Biochemist: The target is a Chitinophagaceae thioredoxin, with this sequence: MLNNAFQKIIDSETPVLIDFYADWCGPCRMMPPVLKELKDRMGDQIKIFKVNVDEHNDVATHFQVNSIPTLMVFKKGDLLWREPGVKNVSQLQQILHMHLS

The starting minibinder has 94 residues: DDDYYSEETARRFLELPDSETVRRVRRFARRQKGAKYRRLRRLLRRFRRYAKRGDARKAAKYLLRAADAFIEAGQDGDPENDDLLLYLLAEIAR

Structure prediction before any mutation:
């Protein structure tokens, strides 16, 4: 099942930001430039992973994603933070920075 | 040798080189630059070689190692990378 497979992605010593999105989601289109800037700022201190909920409904269902975009931060397999809605780069950087070590 | 494989689980890996998922991953990996994707490509070639030879346990071993390399290569939120990785991991976990 995808749960075990997705576990490998979130079972990282480096914080992983997951962006749950769909192509039909207008607000989700605001996230790609935010995530690009975030990665430019933080480099290898973080990992960024996107989950298309229509392509990977089992993953989205497992984590009970009921609205999009929804963002989550994982480290060592633990969910450290989740919030629905568009976030800006400064908000995400602050959250990820709290979990860098 | 490092991983648990039932005989049935390992044998299905012989069919995976022809799967749409693996073909898409291979095609995607050929377009990517950098050492991390070069390692992924190398491991995928070993997987295919052992699968062609009918060596199910080695085929499974190298596809699992390729999946690990793919996880480490994809860190930027590229939707194509991330879709393909999830599909590959699902294929392996079957």
């Amino acid at each position: 099942m995808l749960n075990n497979a997705f576990q490998k992605i979130i079972d990282s010593e480096t914080p992983v930001l997951i962006d749950f999105y769909a192509d039909w989601c207008g607000p989700c289109r605001m996230m790609p430039p935010v995530l690009k800037e975030l990665k430019d700022r933080m480099g290898d201190q973080i990992k960024i992973f996107k989950v298309n909920v229509d392509e990977h409904n089992d993953v989205a269902t497992h984590f009970q994603v009921n609205s999009i975009p929804t963002l989550m931060v994982f480290k060592k397999g633990d969910l450290l933070w989740r919030e629905p809605g568009v976030k800006n780069v400064s908000q995400l950087q602050q959250i990820l920075h709290m979990h860098l070590s | 040798d490092d991983d648990y494989y039932s005989e049935e689980t390992a044998r299905r890996f012989l069919e995976l080189p022809d799967s749409e998922t693996v073909r898409r991953v291979r095609r995607f990996a050929r377009r990517q630059k950098g050492a991390k994707y070069r390692r992924l490509r190398r491991l995928l070639r070993r997987f295919r070689r052992y699968a062609k030879r009918g060596d199910a346990r080695k085929a499974a071993k190298y596809l699992l190692r390729a999946a690990d390399a793919f996880i480490e290569a994809g860190q930027d939120g590229d939707p194509e990378n991330d879709d393909l990785l999830l599909y590959l991991l699902a294929e392996i976990a079957r």

Where does it sit?

Structural biologist: On a surface combining the target's helical A5, F6, K8 and I9, the strand from K47 to K50, and loop residues E55 and H56. All structures and outcomes here are computed, not measured.

Biochemist: Does the binder swap L89W raise, lower or preserve binding?

Structural biologist: It lowers predicted binding. L89, in the binder's fifth helix, rests against target A5 and I9. Tryptophan keeps A5 but trades I9 for K8, suggesting that its large ring fits this hydrophobic patch less well.

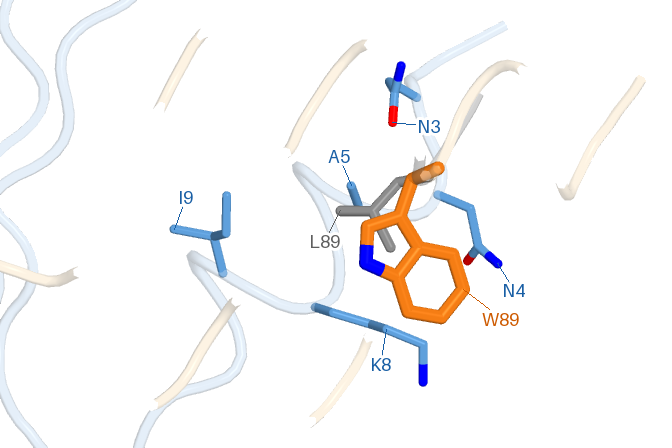
L89W near target A5, K8 and I9, with the old side chain gray, the new one orange and target residues blue. Only one of the repeated predictions is pictured each time, with dashes for its possible hydrogen bonds; the discussion ignores those that don't recur across predictions.

Biochemist: Does L89A make this a better binder?

Structural biologist: No, it's predicted to be far worse, with no reliable placement on the target. Alanine is probably too short to cover target A5 and I9 as leucine does.

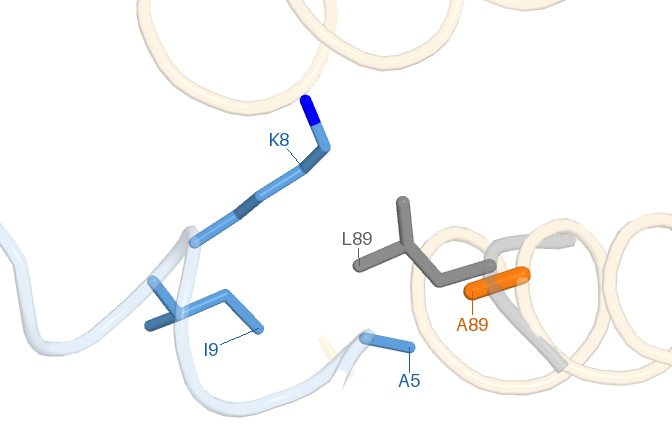
L89A laid onto the earlier design's pose, with target A5, K8 and I9.

Biochemist: How does E72N affect the favourability of binding?

Structural biologist: It drops sharply in the prediction. E72, in the binder's fourth helix, forms a salt bridge with target K47. Shorter, neutral asparagine cannot supply that charge pair, which may be why the binding mode becomes uncertain.

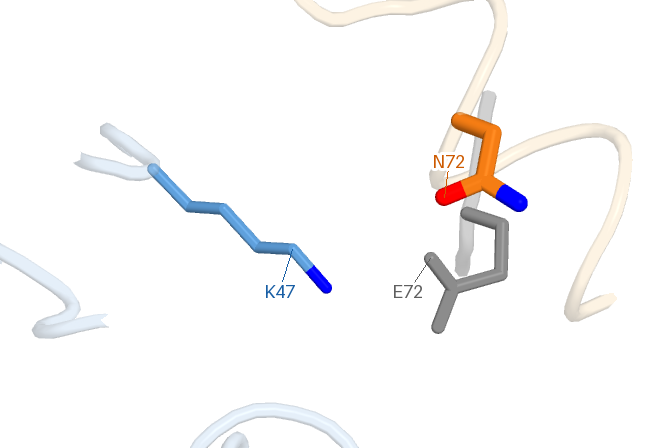
E72N beside target K47.

Biochemist: Is binding preserved with A90L?

Structural biologist: No, it's expected to be greatly reduced. A90, in the binder's fifth helix, only grazes target A5, and with leucine no convincing complex emerges. A branched hydrophobic group may fit this edge poorly.

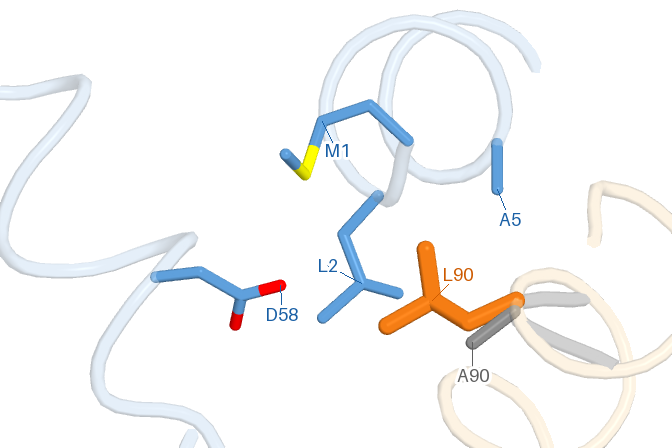
A90L laid onto the earlier design's pose, with target M1, L2, A5 and D58.

Biochemist: Quick check on Y4D: gain, loss or wash?

Structural biologist: A predicted gain. Neither residue at this binder loop position touches the target consistently, so the contacts don't explain it. The best design so far now carries Y4D.

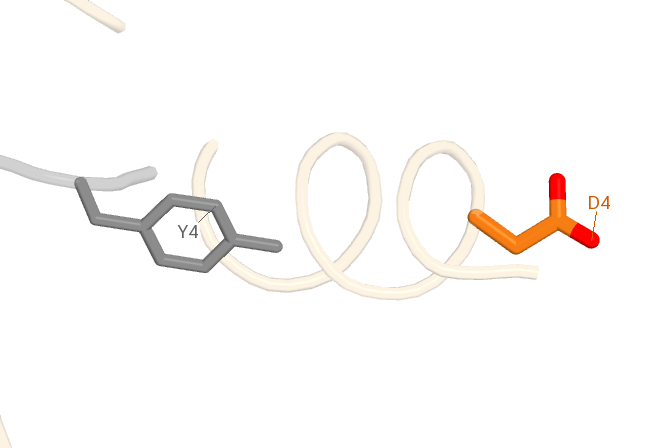
Y4D with the old binder laid onto the new pose and no target residue close enough to draw.

Biochemist: What does D83Y do to binding?

Structural biologist: Decline, and a steep one as modelled. D83, in the binder's fifth helix, hydrogen-bonds to target H56, while tyrosine leaves the docking unresolved. Its bulky ring probably can't reproduce that short polar link.

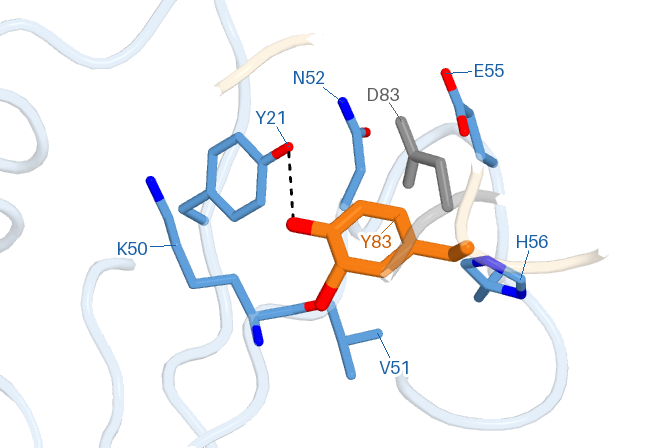
D83Y near target Y21, K50, N52, E55 and H56.

Biochemist: Does D82E raise, lower or preserve binding?

Structural biologist: It lowers computed binding greatly. D82, in the same helix, lies against target F49 and hydrogen-bonds to the backbone of target K50. Glutamate keeps the charge yet gives no dependable pose, perhaps because its extra carbon pushes the polar group out of position.

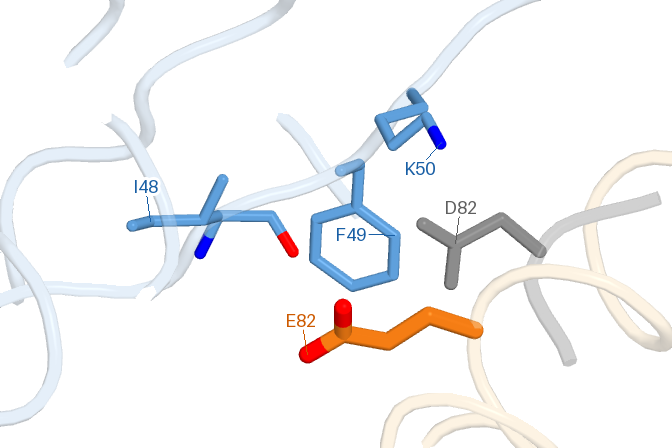
D82E beside target I48, F49 and K50.

Biochemist: Does D82N make a better binder?

Structural biologist: No, it's predicted to be about the same. Asparagine keeps both of aspartate's contacts, while binder I71 and Q75 pick up target F49, and binder D76 meets target K39. Taken with glutamate, this suggests that length matters more than charge here. D82 stays.

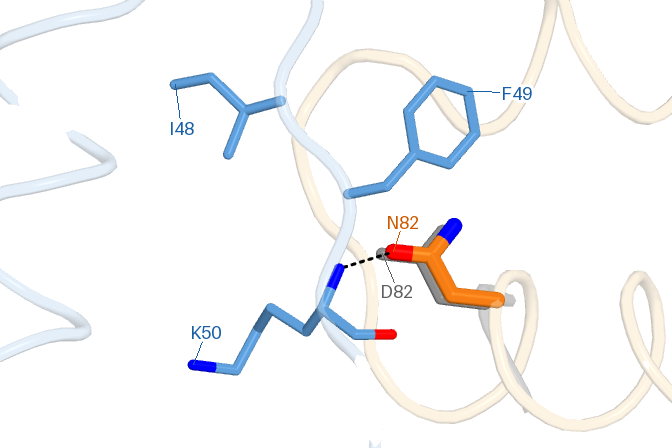
D82N beside target I48, F49 and K50.

Biochemist: How is the favourability of binding affected by I71N?

Structural biologist: It's expected to go far down. I71, in the binder's fourth helix, leans on target K8, and the asparagine design has no well-defined placement. Lysine's hydrocarbon stem plausibly suits a nonpolar neighbour better than an amide.

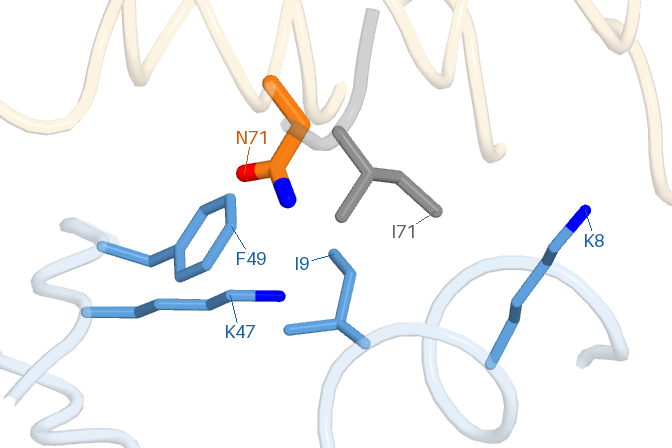
I71N near target K8, I9, K47 and F49.

Biochemist: Is binding preserved with Q75V?

Structural biologist: Yes, essentially preserved in the prediction. Binder loop residue Q75 hydrogen-bonds to target K39, lies against K47 and pairs backbone to backbone with I48. Valine loses the K39 bond, keeps the others and adds target F49. Binder D76 gains a salt bridge to K39, possibly compensating, while binder L86 shifts from target I9 to A5. The swap isn't kept.

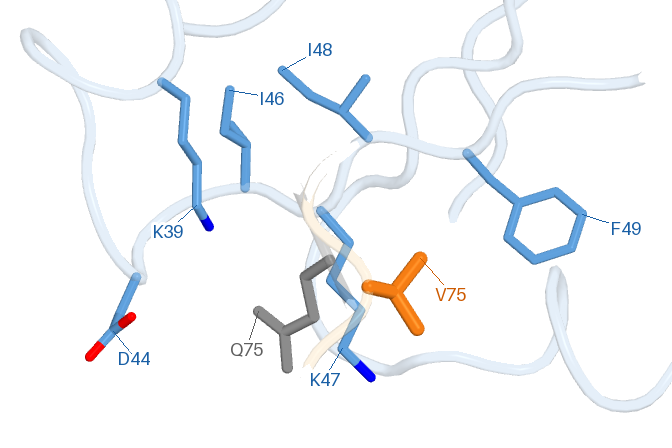
Q75V near target K39, K47, I48 and F49.

Biochemist: And Q75Y: gain, loss or wash?

Structural biologist: A large predicted loss. No trustworthy arrangement replaces glutamine's contacts with target K39, K47 and I48. Since valine is tolerated, I suspect that tyrosine's bulk disturbs the backbone pairing.

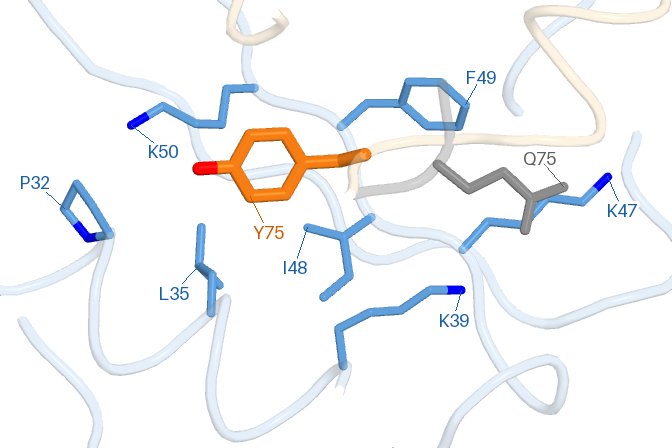
Q75Y near target P32, L35, K39, K47 and I48.

Biochemist: A verdict on the effect of A90K on binding?

Structural biologist: Improvement, as modelled. Alanine only brushes target N3 and A5, whereas lysine rests on A5, hydrogen-bonds to target H56 and forms a salt bridge with target D58. Binder L86 also trades target I9 for A5. Lysine's flexible stem seems to deliver its charge to polar partners, which leucine can't do. A90K joins Y4D in the best design so far.

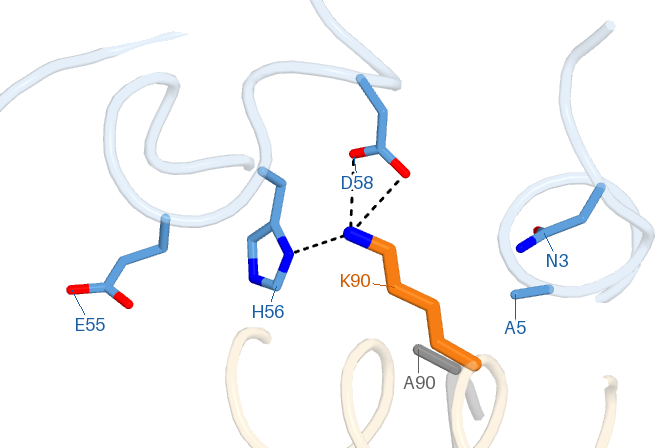
A90K near target N3, A5, H56 and D58.

Biochemist: Does K90P raise, lower or preserve binding?

Structural biologist: It lowers predicted binding severely, leaving the binder's placement uncertain. Proline can't replace lysine's polar links to target H56 and D58. It also lacks a backbone amide hydrogen, so it may distort the helix.

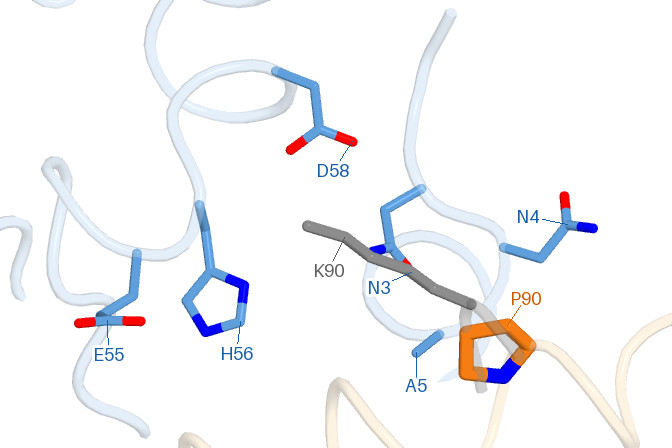
K90P near target A5, H56 and D58.

Biochemist: Does K90Q make a better binder?

Structural biologist: No, a worse one by prediction. Glutamine merely skims target N3, A5 and H56, without the hydrogen bond or the salt bridge to D58. That suggests a long polar side chain isn't enough and the positive charge matters.

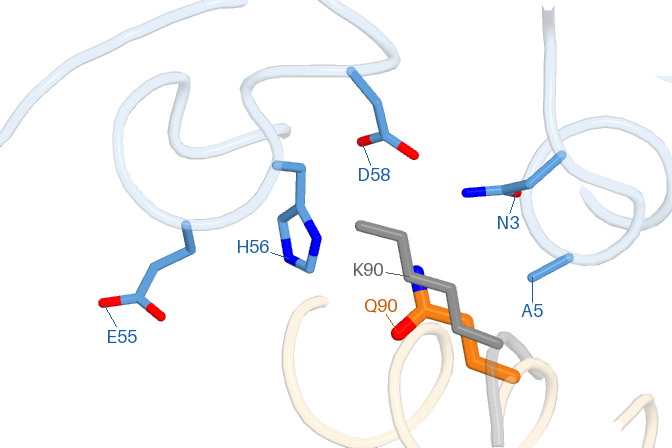
K90Q near target N3, A5, H56 and D58.

Biochemist: What happens to the favourability of binding with L89K?

Structural biologist: Its computed favourability falls steeply. Binder L89 now covers target A5, K8 and I9, and lysine yields no credible complex. A positive charge is probably unwelcome on a hydrophobic patch beside K8.

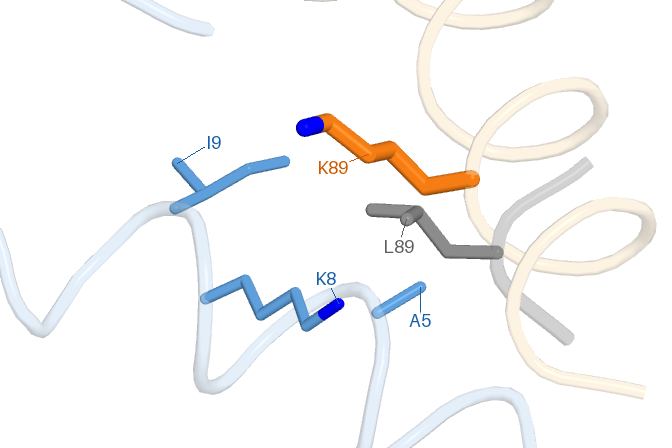
L89K beside target A5, K8 and I9.

Biochemist: Is binding preserved with L86I?

Structural biologist: Yes, predicted binding is essentially preserved. L86, in the binder's fifth helix, touches target A5, F6, F49 and H56. Isoleucine keeps only F6 and H56, and binder K90 loses A5. Gains elsewhere may offset that: binder Q75 hydrogen-bonds to target K39 and meets F49, while binder D76 pairs backbones with target I48. L86 stays.

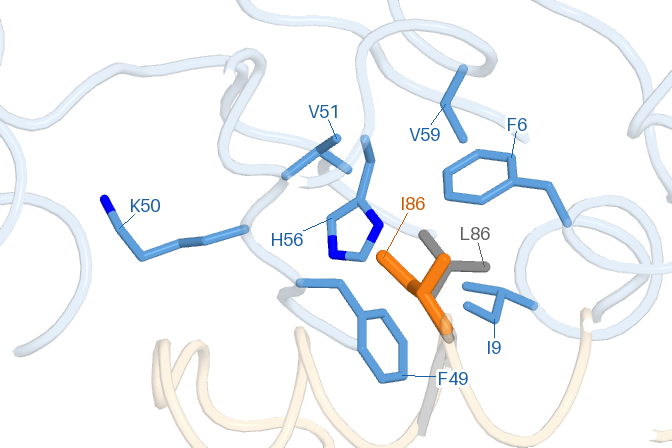
L86I near target F6, I9, F49 and H56.

Biochemist: Which design is best overall?

Structural biologist: Y4D/A90K, which has a confidently modelled interface and is predicted to bind far better than the start. Its sequence is: DDDDYSEETARRFLELPDSETVRRVRRFARRQKGAKYRRLRRLLRRFRRYAKRGDARKAAKYLLRAADAFIEAGQDGDPENDDLLLYLLKEIAR

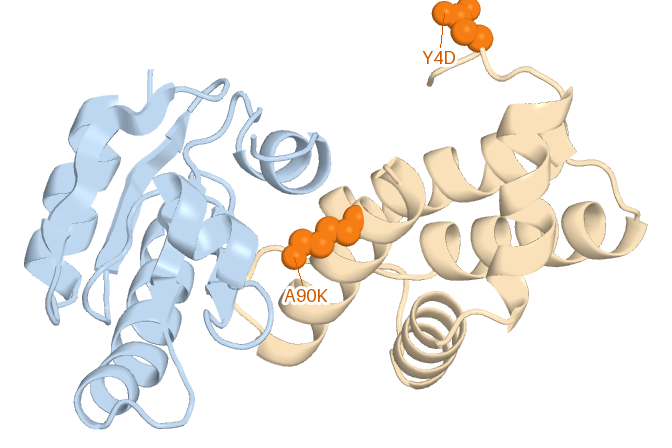
The final complex, with the target pale blue, the binder pale orange and the Y4D/A90K side chains as orange spheres.

Biochemist: So what does this target want from a binder?

Structural biologist: The predictions favor a loop that pairs with the backbone of target I48, through binder Q75 and G77, followed by a helix carrying most of the interface. There, binder P79 meets target K50, while L85, L86 and L89 cover target A5, F6, I9 and F49. Medium aliphatic side chains suit that patch: leucine does best of those tried at 89, and isoleucine is tolerated at 86.

Around it, they favor short polar binder residues, with aspartate or asparagine at 82 for the target's K50 backbone and aspartate at 83 for its H56. Binder Y87 hydrogen-bonds to target E55, and lysine at 90 reaches target H56 and D58. They also favor aspartate at binder position 4, for unclear reasons, and keeping I71 and E72, although neither makes a steady contact in the final model.

On the binder, they disfavor tyrosine at 75 or 83, glutamate at 82, asparagine at 71 or 72, a tiny, bulky or positive residue at 89, and leucine, proline or glutamine at 90.